Designing an antibody against an iron-sulfur cluster assembly protein

A methionine sits among glutamates on a helix of the target, an iron-sulfur cluster assembly protein from Gammaproteobacteria, making a greasy spot in an acidic surface. The binder is an antibody Fv. All structures and outcomes here are computed predictions rather than measurements.

Target sequence: MATVTEELVMETLNGIKDPELDHSLVELGLIREIDIDDDRVHVEVQLTTPHCPFAALIERNIREALMALDGVNQVTINRPCLGDA

Starting design: VH: DVQLQESGPSLVKPSQTLSLTCSVTGDSLIRLYISWIRKFPGNRLEYMGYVHFSGKTYYNPSLKSRISITRDTSKNQYYLDLNSVTTEDTATYYCANRILEYWGQGTLVTVSA VL: DIVLTQSPATLSVTPGNSVSLSCRASQSVKILLHWYQQKSHESPRLLIKFASILESGIPSRFSGSGSGTDFTLSINSVETEDFGMYFCQQADKKPYTFGGGTKLEIK

The prefixes H: and L: mark the binder's heavy and light chains, and target residues have no prefix. Numbering is sequential along each chain.

1. Problem: In CDR-H1, H:S28 hydrogen-bonds to E6 and H:L32 rests on M10 and V26, while H:F53 in CDR-H2 covers E7, M10 and E11. Is the H:S28D/H:L32Y/H:F53K variant a stronger binder? Solution: No, it is predicted to be far weaker, with no reliable placement on the target. Aspartate may repel E6, though no swap is isolated. The start remains the running best.

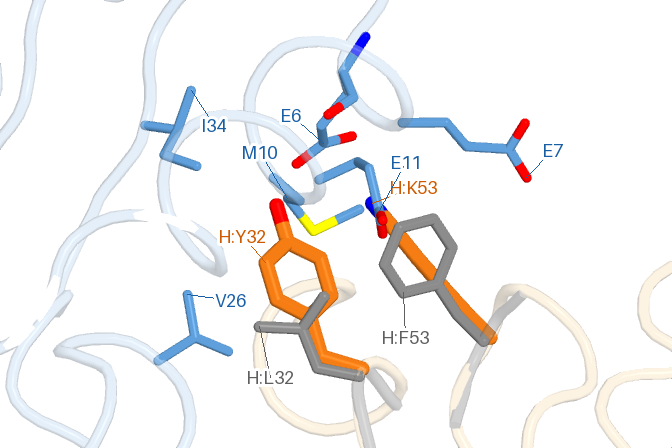
H:L32Y/H:F53K overlaid on the earlier pose near E7, M10 and V26, with old side chains gray, new ones orange and target residues blue. Here and below, any dashes link polar atoms that lie close in one sampled model; some don't hold up in repeat predictions, and the text doesn't count them.

2. Problem: H:R98 in CDR-H3 lies against E27. How does H:R98K affect affinity? Solution: Predicted affinity falls sharply, and the swap is dropped. No convincing complex emerges even though the positive charge is preserved, so contacts cannot explain the loss.

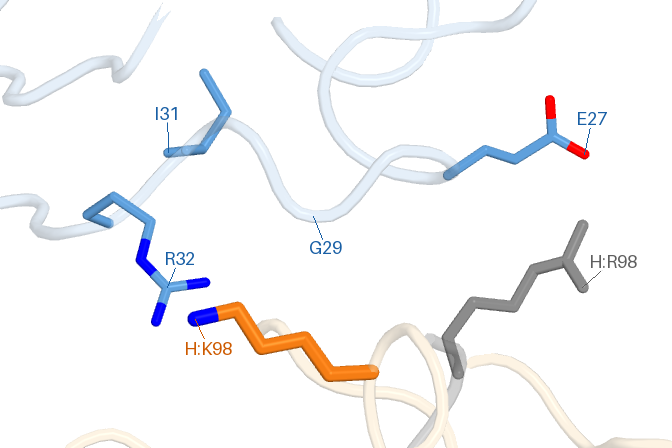
H:R98K overlaid on the earlier pose near E27 and G29.

3. Problem: Would H:R98S, which removes that same arginine from beside E27, disrupt binding? Solution: No, it enhances predicted binding and becomes the running best. Serine makes no lasting contact, but L:Y96 gains a hydrogen bond to E27. A shorter side chain may give the light chain better access to this glutamate.

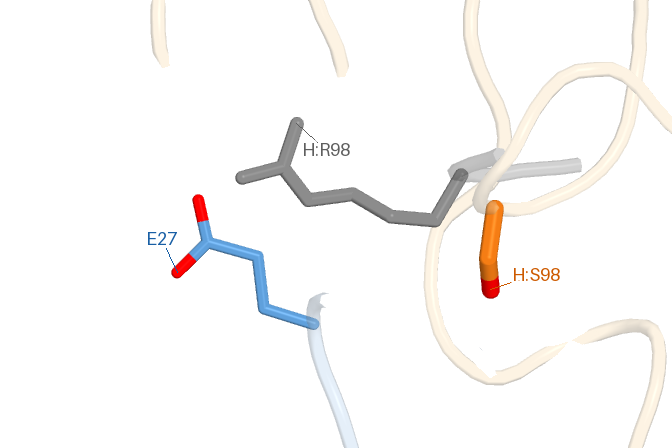
H:R98S with E27.

4. Problem: H:L29 touches M10, R32 and E33, H:S54 grazes E11, and L:I31 in CDR-L1 meets L21. What does H:L29Q/H:S54G/L:I31L do to the interaction? Solution: Nothing notable; the modelled interaction holds, and the running best stands. Glutamine keeps only E33, glycine makes no steady contact, and L:L31 meets P50. Elsewhere, new contacts with N14 and H23 may offset losses at E6, E7 and V26.

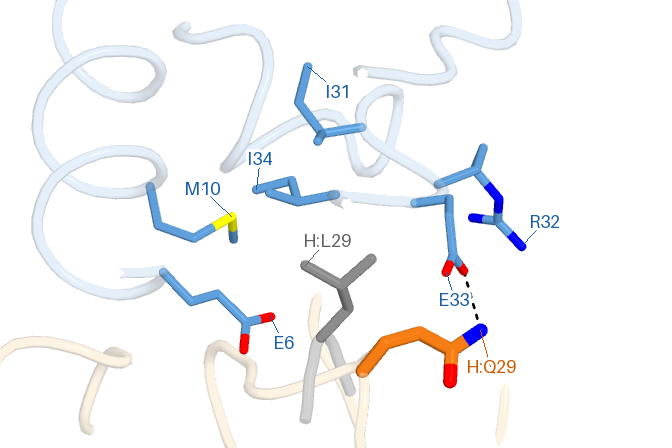
H:L29Q with M10, R32 and E33.

5. Problem: H:L29 and H:L32 both lean on M10, and L:K30 hydrogen-bonds to the L21 backbone. Is H:L29N/H:L32V/L:K30N a stronger binder? Solution: No, it is predicted to be much weaker and is discarded. Its placement is uncertain. Shortening all three side chains may weaken the hold on both the helix and the L21 loop.

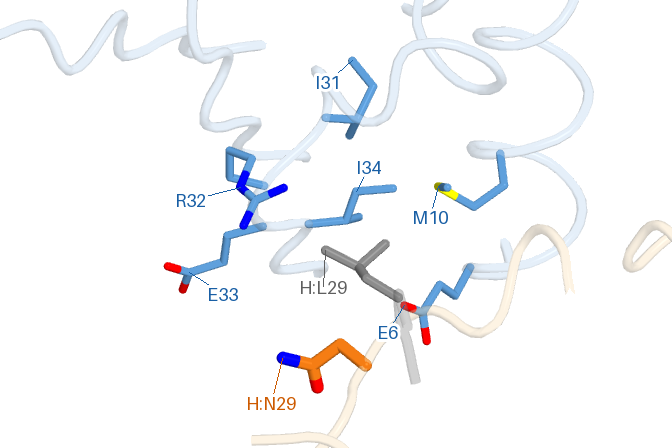
H:L29N overlaid on the earlier pose near M10, R32 and E33.

6. Problem: In CDR-L2, L:F50 covers L28, L30 and T48, and L:I53 touches T48. In CDR-L3, L:D92 hydrogen-bonds to H23. What effect does L:F50V/L:I53M/L:D92Y have on affinity? Solution: Computed affinity drops steeply, so the running best stays. No dependable pose is found. Valine may be too small for the leucine patch, and tyrosine may upset the pairing with H23.

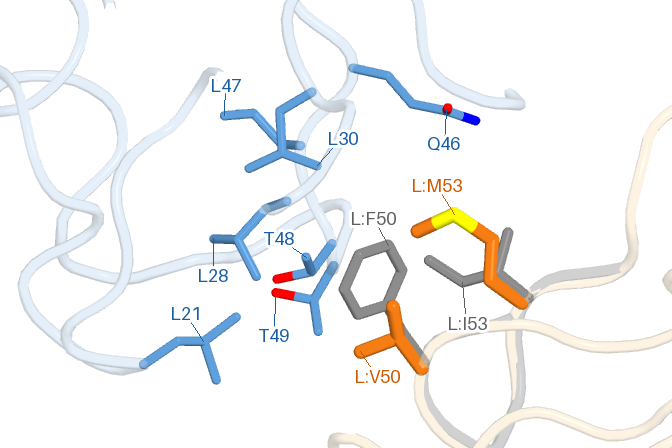
L:F50V/L:I53M overlaid on the earlier pose near L28, L30 and T48.

7. Problem: H:Y33 contacts V26 and E27, H:F53 lies along the M10 helix, and H:I99 meets L28. Would H:Y33A/H:F53H/H:I99Y disrupt binding? Solution: Yes, predicted binding is severely disrupted, and none of the swaps is kept. Without a trustworthy pose, lost packing at H:33 or H:53 and crowding at H:99 are only possibilities.

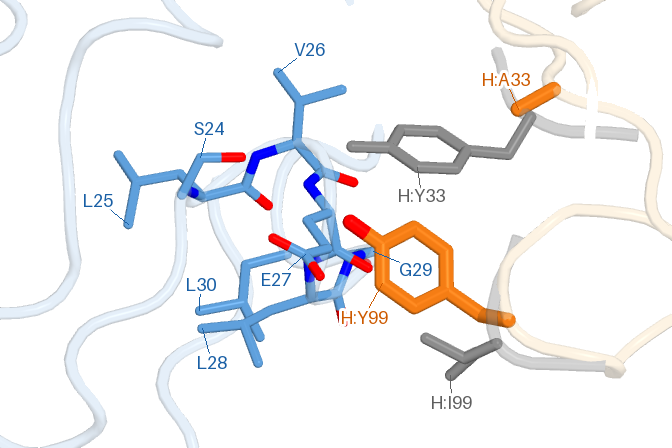
H:Y33A/H:I99Y overlaid on the earlier pose near V26, E27 and L28.

8. Problem: H:L29 touches M10, R32 and E33, H:Y33 touches V26 and E27, and H:H52 brushes E11 and N14. What does H:L29I/H:Y33F/H:H52Y do to the interaction? Solution: It tightens the modelled interaction, giving a new running best. H:I29 nestles against M10, I31 and I34, and H:Y52 against N14 and V26, while H:F33 has no steady partner. Salt bridges form from H:R31 to E6 and E7 and from L:K94 to E27, although H:S28 releases E6 and H:L32 leaves V26. Better hydrophobic fit and charge pairing may both contribute.

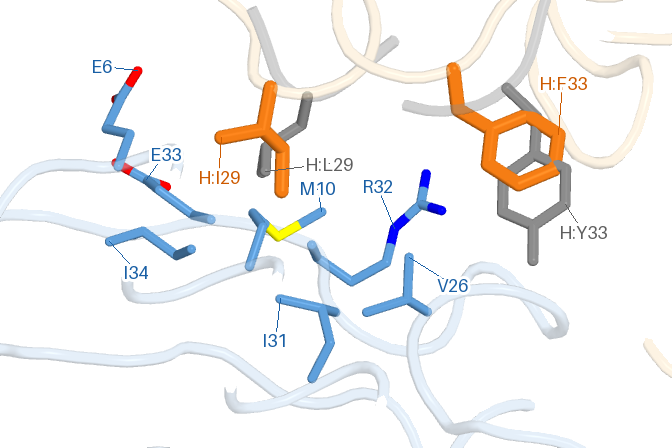
H:L29I/H:Y33F with M10, V26, I31 and I34.

9. Problem: H:L32 now meets E7 and M10, H:Y52 meets N14 and V26, and H:F53 meets E7 and E11. Is H:L32S/H:Y52F/H:F53L a stronger binder? Solution: No, it is predicted to bind about as well and is not adopted. Serine skims M10 and V26, H:F52 lies on E11 and N14, and leucine retains E7. The restored bond from H:S28 to E6 may help balance the loss of H:R31's salt bridge there.

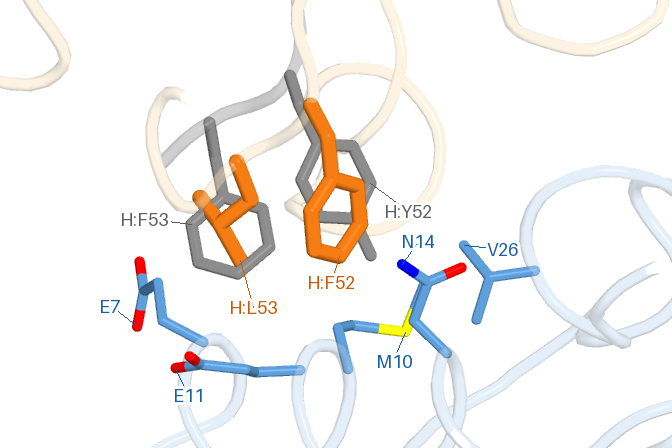
H:Y52F/H:F53L with E7, E11 and N14.

10. Problem: L:K30 donates a hydrogen bond to the L21 backbone. How does L:K30Y affect affinity? Solution: Predicted affinity decreases, so lysine stays. Tyrosine hydrogen-bonds to E20 and rests against E20 and L21, but the backbone bond is gone. That bond, or a positive charge beside this acidic loop, seems worth more than the added packing.

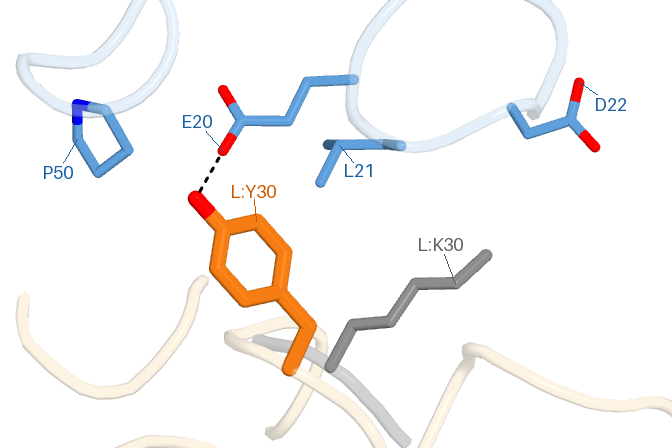
L:K30Y with E20, L21 and D22.

11. Problem: H:I29 sits among M10, I31 and I34, L:L32 touches L21, and L:F50 covers L28, L30 and T48. Would H:I29Y/L:L32Q/L:F50M disrupt binding? Solution: Yes, modelled binding suffers greatly, and the running best is unchanged. The variant cannot be placed with confidence. Tyrosine may be too bulky for its niche, and polar glutamine may suit L21 poorly.

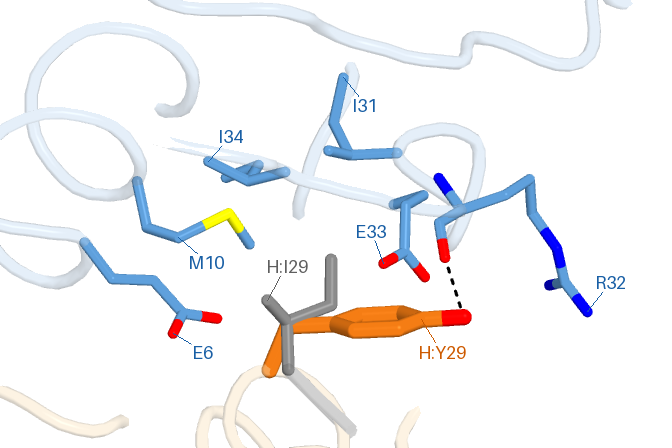
H:I29Y with M10, I31 and I34.

12. Problem: H:L32 contacts E7 and M10, H:S98 only grazes V26 and G29, and L:K94 forms a salt bridge with E27. What does H:L32A/H:S98N/L:K94Y do to the interaction? Solution: It tightens the predicted interaction, and all three swaps enter the running best. H:N98 hydrogen-bonds to the V26 backbone, while L:Y94 lies against E27 and hydrogen-bonds to it. Alanine hardly reaches V26 but may let its loop settle closer, since H:S28 gains E6 and M10 and H:I29 gains V26. Together these gains appear to outweigh the lost salt bridges of H:R31 and L:K94.

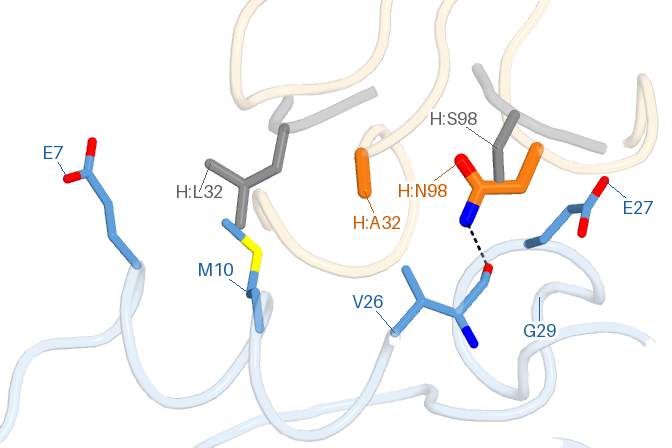
H:L32A/H:S98N with M10, V26 and E27.

13. Problem: L:I53 rests on T48. Is the L:I53Q variant a stronger binder? Solution: No, it is expected to bind about equally, and isoleucine is retained. Glutamine brushes Q46, L47 and T48, and H:F53 slips off E11. The packing at L:53 probably contributes little.

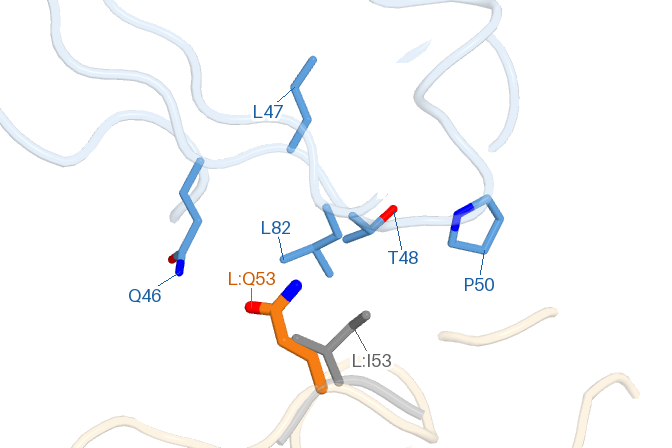
L:I53Q with Q46, L47 and T48.

14. Problem: H:I29 contacts M10, V26, I31, E33 and I34, while H:Y52 hydrogen-bonds to E11 and N14, and L:Y94 to E27. What effect does H:I29L/H:Y52G/L:Y94K have on affinity? Solution: Computed affinity decreases, and the variant is set aside. Leucine trades M10 and V26 for R32, glycine holds nothing, and lysine scarcely reaches E27. Losing the tyrosines' hydrogen bonds plausibly adds to the cost, even though L:Y96 picks up E27.

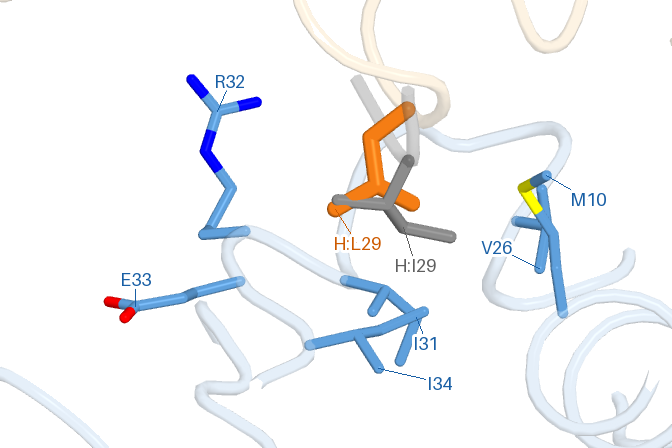
H:I29L with M10, V26 and R32.

15. Problem: H:F53 spans E7, M10 and E11, H:I99 touches L28, and L:L32 touches L21. Would H:F53G/H:I99T/L:L32V disrupt binding? Solution: Yes, predicted binding is badly disrupted, so the running best stands. Valine keeps L21, but glycine and threonine make only glancing contacts, and CDR-H1 loses some packing on M10, V26 and E27. The reduced hydrophobic surface of the heavy chain is a likely cause.

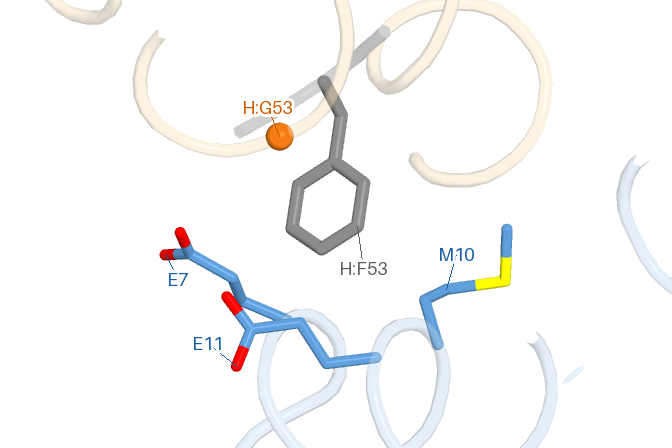
H:F53G with E7, M10 and E11.

16. Problem: H:I30 leans on R32, H:F53 on the M10 helix, and H:I99 on L28. What does H:I30T/H:F53L/H:I99F do to the interaction? Solution: It greatly loosens the modelled interaction and is not kept. Threonine loses R32, leucine holds only M10, and phenylalanine reaches L28 and G29, while L:D92 loses a bond to H23. Since H:F53L is tolerated in trial 9, the other swaps or the combination may be responsible.

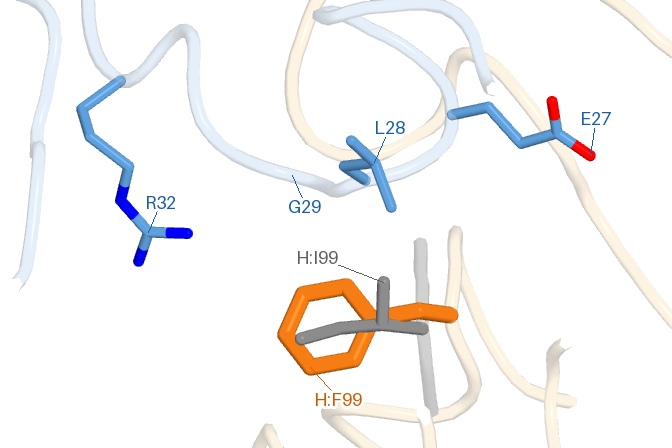
H:I99F with L28 and G29.

17. Problem: H:N98 hydrogen-bonds to the V26 backbone. Is the H:N98R variant a stronger binder? Solution: No, it is predicted to be far weaker, and asparagine stays. Arginine forms a salt bridge with E27, but the backbone bond disappears, and both H:F33 and L:Y94 lose interactions with E27. As trial 3 suggests, a long side chain here may displace this glutamate's other partners.

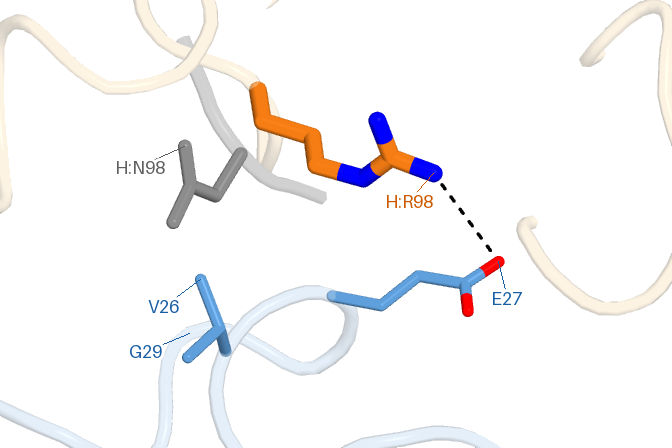
H:N98R with V26, E27 and G29.

18. Problem: H:I29 fills the niche around M10 and V26, H:Y102 grazes R32, and L:Y94 bonds to E27. How does H:I29F/H:Y102I/L:Y94H affect affinity? Solution: Predicted affinity decreases, leaving the running best in place. Phenylalanine touches M10, I31, R32 and I34 but misses V26 and E33, and neither other new residue has a steady contact. L:K49 also loses its bond to Q46. A poorer fit at H:29 and a looser hold on E27 may share the blame.

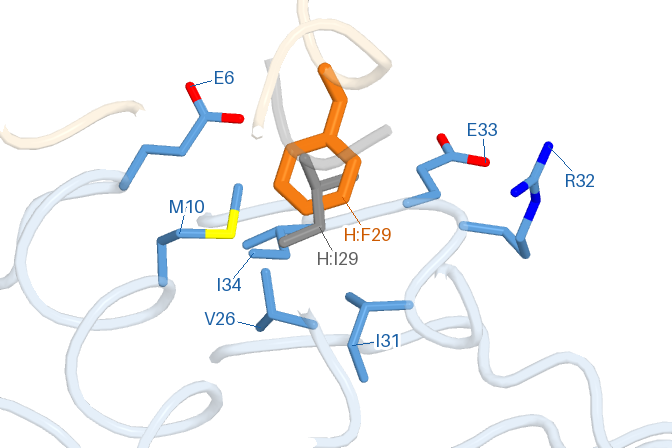
H:I29F with M10, V26, I31 and I34.

The best design overall comes from trial 12 and is predicted to bind far better than the start, with a confidently modelled interface. It carries H:L29I/H:L32A/H:Y33F/H:H52Y/H:R98N/L:K94Y.

Final design: VH: DVQLQESGPSLVKPSQTLSLTCSVTGDSIIRAFISWIRKFPGNRLEYMGYVYFSGKTYYNPSLKSRISITRDTSKNQYYLDLNSVTTEDTATYYCANNILEYWGQGTLVTVSA VL: DIVLTQSPATLSVTPGNSVSLSCRASQSVKILLHWYQQKSHESPRLLIKFASILESGIPSRFSGSGSGTDFTLSINSVETEDFGMYFCQQADKYPYTFGGGTKLEIK

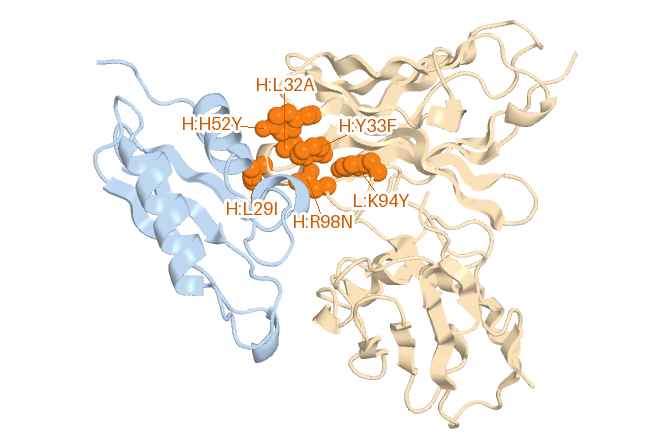
The whole final complex, with the target pale blue, the binder pale orange and side chains that differ from the start as orange spheres.

What does this target want from a binder? The predictions favor hydrophobic packing edged with hydrogen bonds. On the heavy chain, that means isoleucine at H:29 among M10, V26, I31 and I34, aromatic rings at H:52 and H:53 along the helix, phenylalanine at H:33 and isoleucine at H:99 against L28. H:32 can be small. The favored polar partners are serine at H:28 for E6, asparagine at H:98 for the V26 backbone, tyrosine at L:94 for E27, lysine at L:30 for the L21 backbone and aspartate at L:92 for H23. Nonpolar L:L32 and L:F50 cover the target's leucines.

The clearest things to avoid, from single swaps, are arginine or lysine at H:98 and tyrosine at L:30. Combined swaps also argue, less firmly, against aromatic rings at H:29 or H:99 and glycine at H:52 or H:53. Although the site is acidic, the predictions do not favor a salt bridge that comes at the cost of well-placed hydrogen bonds and packing.